The target is an archaeal Nudix hydrolase domain-containing protein.

Target sequence: MKRAVVALVEHEGKILLGKKRRDSEGYFAGKWHIPGETMEDDETDEEALIRGMREEAGIEIRVGRYLAQHISPKGTLVRWYECIPQTYDISNGSDLEAIAWTPKKEVPSICKTSHLWPDEIKRYFRM

Starting minibinder: SELEKLIEKIPKISKILDKKYGEEVVMDFLIILQIKMKMEGLGLIHEKLRKVVENITDEEIKEIYKKYFKEEISEEKLEKMRKARKDYLKLLNQ

All structures and binding outcomes here were computed, and none was tested experimentally.

The first trial changed the binder by I to K at position 10, I to K at position 31 and K to M at position 38. I10, in helix 1, had rested on target K74 and G75. In helix 2, I31 had touched target Y27, P73 and L116, and K38 had hydrogen-bonded to the target's L116 backbone. My guess from the prediction is that these mutations greatly weakened binding. No reliable pose emerged. Putting charges where isoleucines had packed was plausibly costly, though no mutation can be singled out.

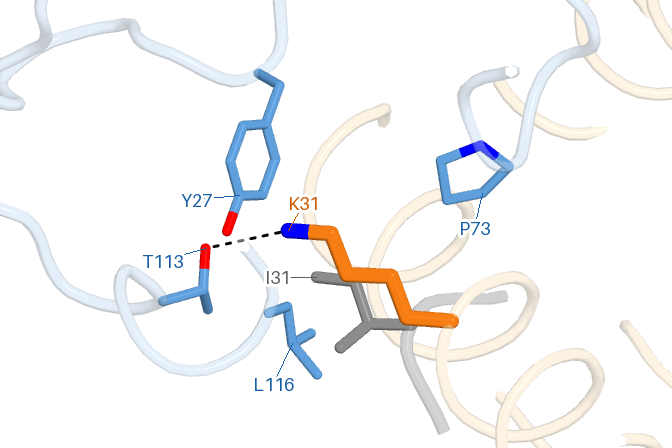
I to K at binder position 31 beside target Y27, P73, T113 and L116, with the old side chain gray, the new one orange and target residues blue. Dashes in these pictures mark polar contacts in a single prediction; a bond that most other predictions lack is treated as absent in the text.

The second trial was D to S at position 18, where the helix 1 aspartate had formed a salt bridge with target K74. The predicted interaction suffered. S18 hardly reached K74, and binder E23 took over the salt bridge while losing its hydrogen bond to the target's G26 backbone. That rearrangement apparently did not repay the loss.

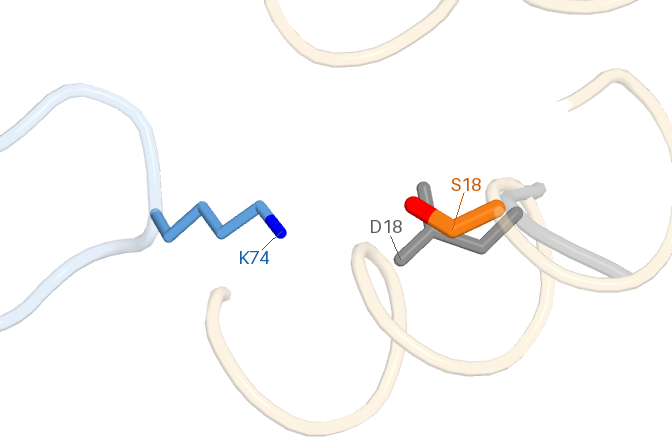
D to S at binder position 18, with target K74.

Next came S to D at position 14, a helix 1 serine that had sat against target K74. With this mutation, modelled binding weakened sharply. Despite their opposite charges, D14 only grazed K74, and binder I10 and P11 lost their packing on the target's K74–G75 stretch. Aspartate probably fitted poorly this close to the turn.

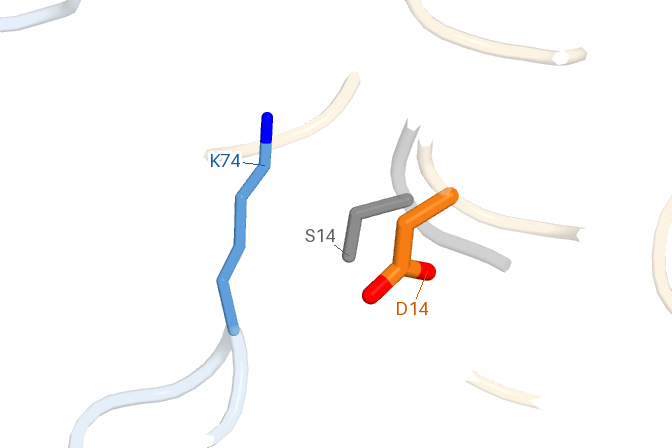
S to D at binder position 14, with target K74.

The fourth trial combined S to Q at position 14, E to V at position 23 and Q to Y at position 34. S14 had touched target K74, E23 had hydrogen-bonded to the target's G26 backbone, and Q34, in helix 2, to the backbone of target I71 and S72. The model marked this as probably a far worse binder and could not place it confidently. Valine has no hydrogen-bonding side chain and tyrosine cannot mimic glutamine's amide, so several losses may have added up.

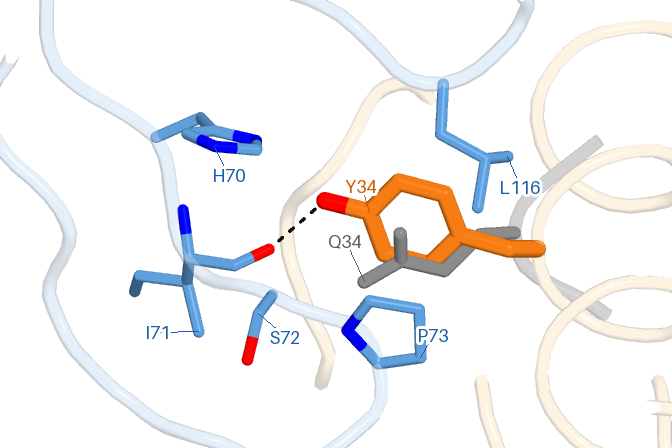
Q to Y at binder position 34, with target I71, S72, P73 and L116.

The fifth trial tried D to K at position 18, replacing the salt-bridge partner of target K74. On a quick pass through the prediction, it seemed to hurt binding badly. There was no dependable pose, likely because an attraction had become a repulsion between lysines.

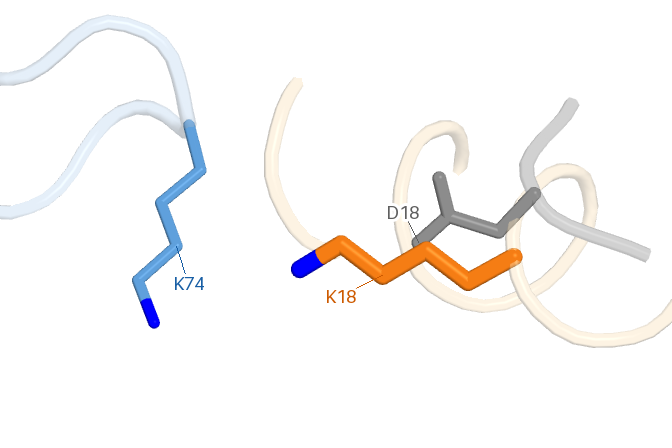
D to K at binder position 18, with target K74.

The sixth trial made I to L at position 10, P to D at position 11 and M to R at position 27. I10 had touched target K74 and G75, P11 target G75, and the binder's M27, in helix 2, target Y27, P73 and K74. My reading of the model is that this set weakened binding severely. The binding mode became uncertain. Arginine near target K74 is one suspect, but its effect was not isolated.

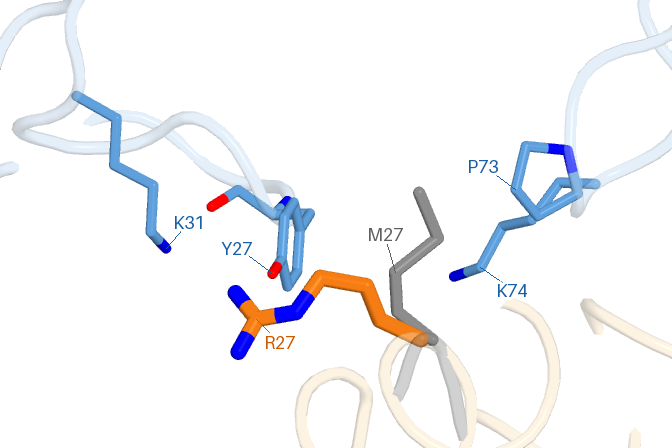
M to R at binder position 27, overlaid on the parent's pose, with target Y27, K31, P73 and K74.

The seventh trial paired I to E at position 7 with M to F at position 81. I7, in helix 1, had packed against target M1 and I71, while M81, in helix 5, had made no lasting target contact. The computed interaction suffered. E7 kept M1 but lost I71, F81 stayed off the interface, and binder E24 gained a salt bridge with target K31. Glutamate was probably a poor neighbour for the hydrophobic I71, though F81 could have acted indirectly.

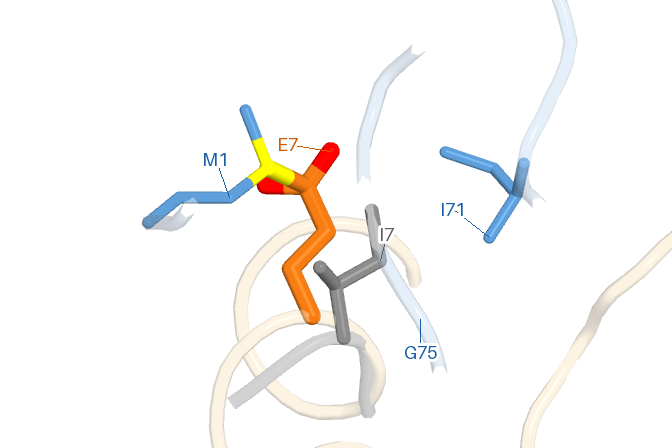
I to E at binder position 7, with target M1, I71 and G75.

The eighth trial brought I to E at position 10 and Q to E at position 34. I10 had covered target K74 and G75, and Q34 had bonded to the backbone of target I71 and S72. With these, predicted binding fell steeply. E10 kept only K74, and E34 lost its hydrogen bonds and lay against target L116. Binder P11 also left target G75, and binder K38 lost its backbone bond. Charged glutamate lacks glutamine's side-chain hydrogen-bond donor, which may explain part of this.

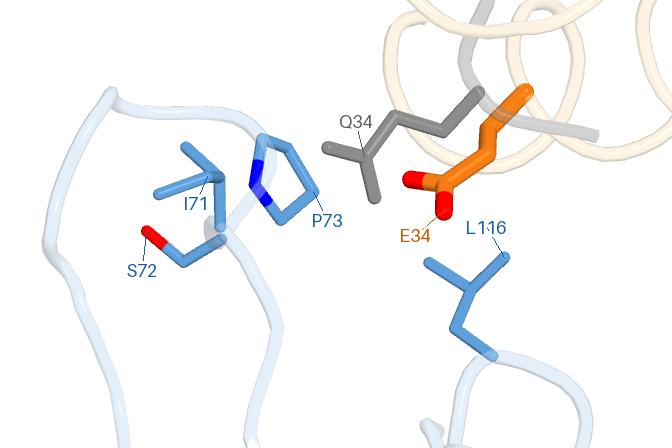
Q to E at binder position 34, with target I71, S72, P73 and L116.

The ninth trial was D to Y at position 18, again replacing the aspartate paired with target K74. This came out of the calculation as probably a much worse binder, with no trustworthy pose. Together with the serine and lysine results, it suggested that this parent relied on the salt bridge.

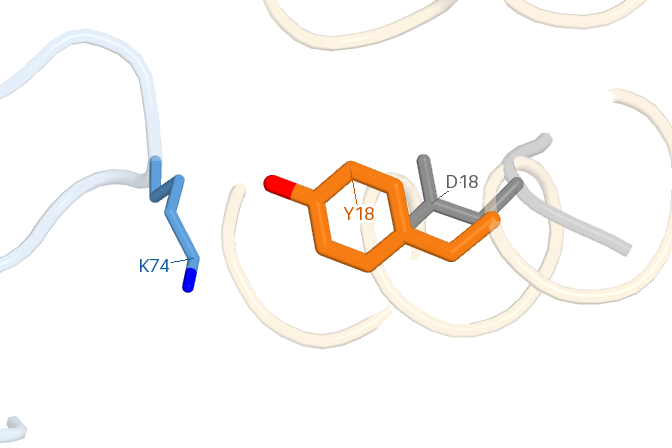
D to Y at binder position 18, with target K74.

The tenth trial joined L to D at position 30 with F to L at position 69. L30, in helix 2, had leaned on target P73 and K74, while F69, in helix 4, had only brushed target Y27. At a glance, the pair seemed very damaging to modelled binding. No convincing complex formed. Aspartate would be a poor cover for a proline ring, and losing F69 might also have disturbed the binder's own packing.

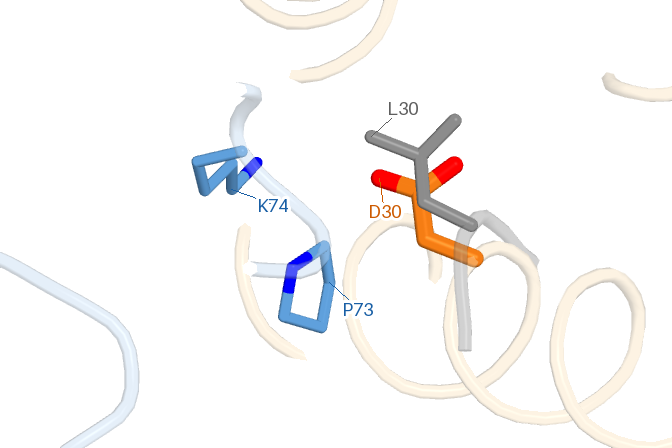
L to D at binder position 30, with target P73 and K74.

The eleventh trial was P to F at position 11, where the helix 1 proline had touched target G75. Going by the prediction, my guess is that it strengthened binding. F11 packed against target K2, binder I7 reached target G75, and binder E23 and E24 gained contacts with target K74 and Y27 respectively, though binder K38 lost its backbone bond. The ring probably offered more packing surface, and removing proline may have steadied the helix. This variant became the parent.

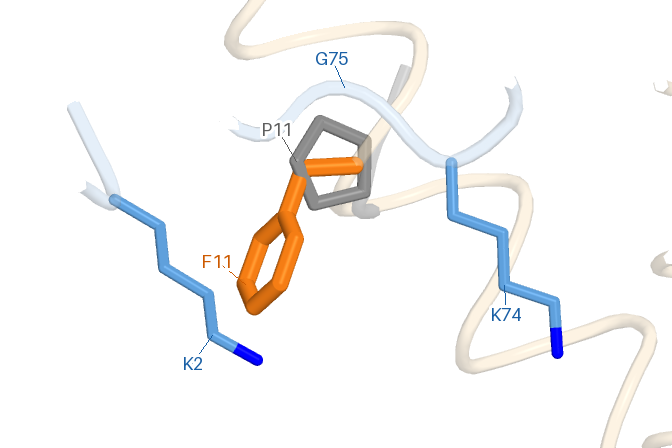
P to F at binder position 11, with target K2, K74 and G75.

The twelfth trial made I to A at position 7, E to I at position 24 and I to M at position 31. I7 had touched target M1, I71 and G75. E24, in helix 2, had touched target Y27 and paired with target K31, and I31 had met target P73 and L116. The predicted interaction benefited. A7 kept only I71 and I24 just skimmed Y27, but M31 extended its reach to target Y27 and T113. Binder L3 gained target I71, and F11 gained target G75. Flexible methionine may have filled its site better while alanine let helix 1 settle, but the credit cannot be divided. All three were carried forward.

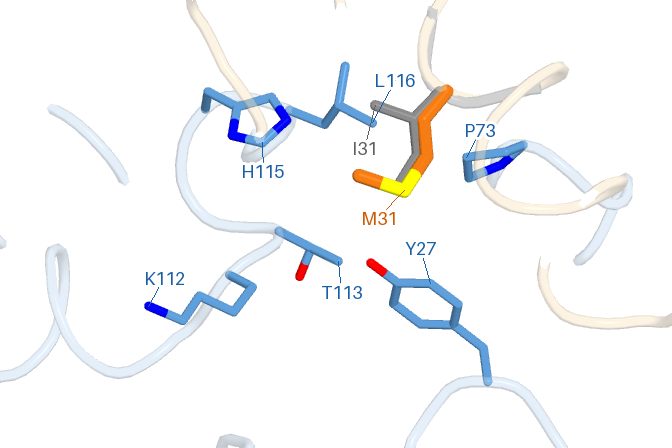
I to M at binder position 31, with target Y27, P73, T113 and L116.

The thirteenth trial changed helix 1 by A to L at position 7, E to I at position 8 and I to Y at position 10. A7 had touched target I71, E8 had hydrogen-bonded to the target's M1 backbone, and I10 had rested on target K74 and G75. With these, computed binding dropped a long way. L7 added target M1 and G75, but I8 lost the hydrogen bond, Y10 made only glancing contact, and binder L3 and F11 came off target I71 and G75. The added bulk may have unseated the helix.

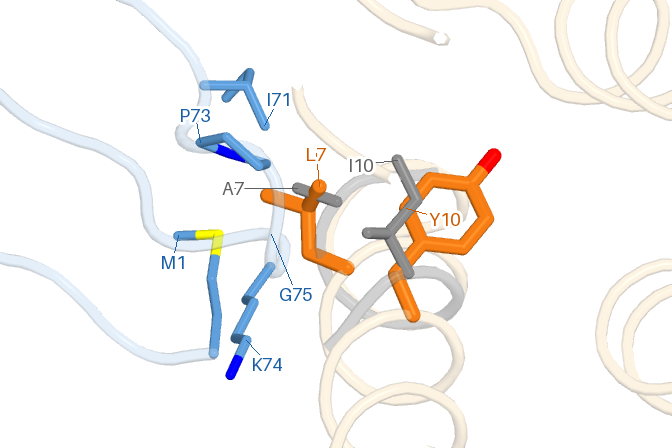
A to L at binder position 7 and I to Y at position 10, with target M1, I71, K74 and G75.

The fourteenth trial combined D to Y at position 18 with D to K at position 28. D18 had still been paired with target K74, and D28, in helix 2, had scarcely met target Y27. The model rated this as probably a better binder. Y18 made little contact with K74 and binder E23 lost its backbone bonds, but K28 lay against Y27, binder L3 gained target Q69 and L77, and binder L6 gained target I71. Lysine's long aliphatic stem suits an aromatic ring. Since the same tyrosine had fared badly alone, K28 or the intervening mutations presumably made the salt bridge dispensable. This became the parent.

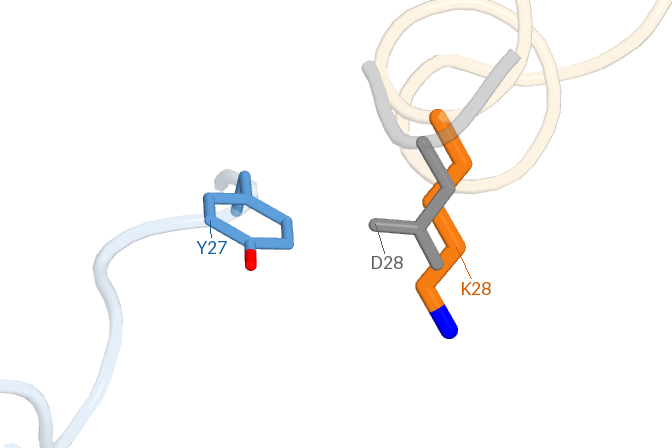
D to K at binder position 28, with target Y27.

The fifteenth trial was K to Y at position 28 with Q to I at position 34. K28 had packed on target Y27, and Q34 had bonded to the backbone of target I71 and S72. A quick look at the prediction suggested serious harm to binding, and the pose was unresolved. Isoleucine's side chain cannot make those hydrogen bonds, although Y28 may have contributed.

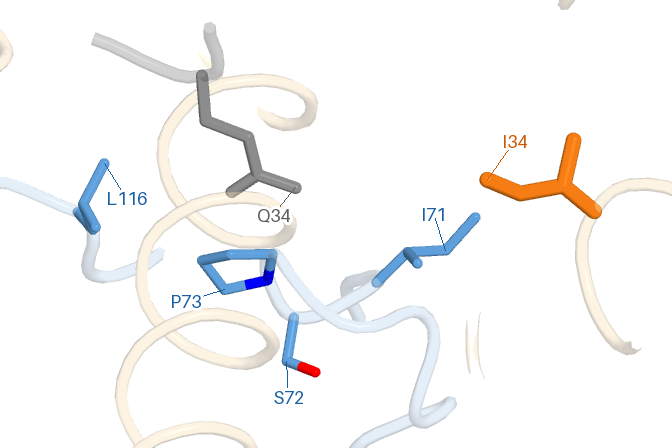
Q to I at binder position 34, overlaid on the parent's pose, with target I71, S72, P73 and L116.

The sixteenth trial paired E to Q at position 8 with F to R at position 69. E8 had bonded to the target's M1 backbone, and F69 by now packed against target Y27. I would guess from the model that these weakened binding greatly. Q8 touched M1 without the bond. R69 hydrogen-bonded to Y27 but sat near target K31, and binder I24 left target G26. Charge repulsion and lost aromatic packing may have outweighed the new bonds, including one from binder K38 to the target's W117 backbone.

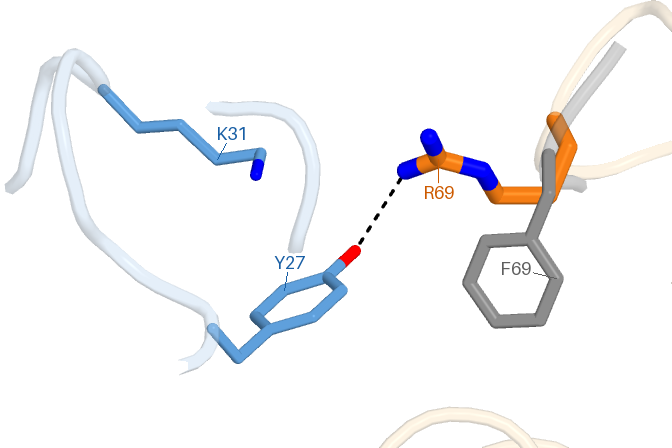
F to R at binder position 69, with target Y27 and K31.

The seventeenth trial made A to I at position 7, F to R at position 11 and E to G at position 23. A7 had touched target I71, F11 target K2 and G75, and E23 target G26. The predicted interaction suffered heavily, leaving no credible pose. Arginine near target K2, extra bulk at position 7 and a helix-loosening glycine were all possible causes.

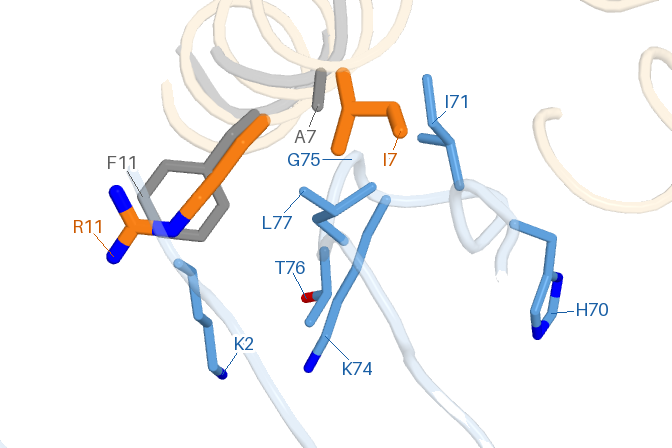
A to I at binder position 7 and F to R at position 11, overlaid on the parent's pose, with target K2, I71, K74 and G75.

The best design was therefore that of the fourteenth trial, carrying A7, F11, Y18, I24, K28 and M31. Its interface was confidently modelled, and it was predicted to bind far better than the start.

Final minibinder: SELEKLAEKIFKISKILYKKYGEIVVMKFLMILQIKMKMEGLGLIHEKLRKVVENITDEEIKEIYKKYFKEEISEEKLEKMRKARKDYLKLLNQ

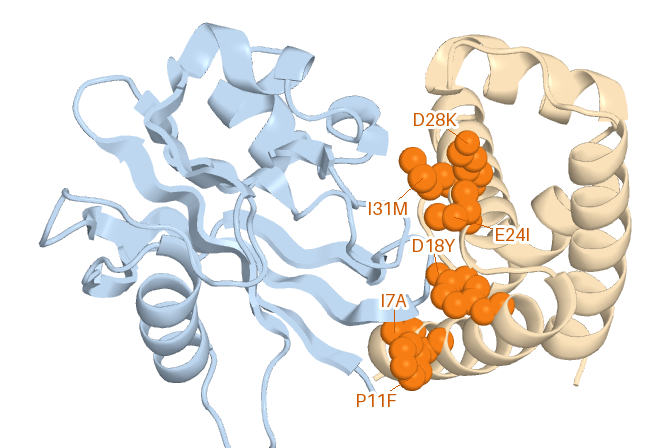
The whole final complex, with the target pale blue, the binder pale orange and side chains that differ from the start as orange spheres.

Overall, the predictions favored gripping the target's I71–G75 stretch between helices 1 and 2, largely through nonpolar side chains. On helix 1, that meant L3, L6 and a small A7 against target I71, I10 and a compact S14 against target K74, and aromatic F11 on target K2 and G75. On helix 2, binder M27, L30 and M31 covered target P73, with M31 also reaching target Y27 and L116. Binder I24, K28 and F69 added packing around target Y27.

The polar residues worth keeping appeared to be binder Q34 and E8, both bonded to the target's backbone. Every variant replacing either was predicted to be much worse, though always alongside other mutations. Binder D18's salt bridge with target K74 mattered early but was absent from the best design. The predictions argued against charges at the packing positions 7, 10, 11, 27, 30 and 31, aspartate at 14, and positive side chains at binder positions 18 and 69, near target lysines. Of the retained mutations, only F11 showed a predicted benefit on its own, so the others are best treated as combinations.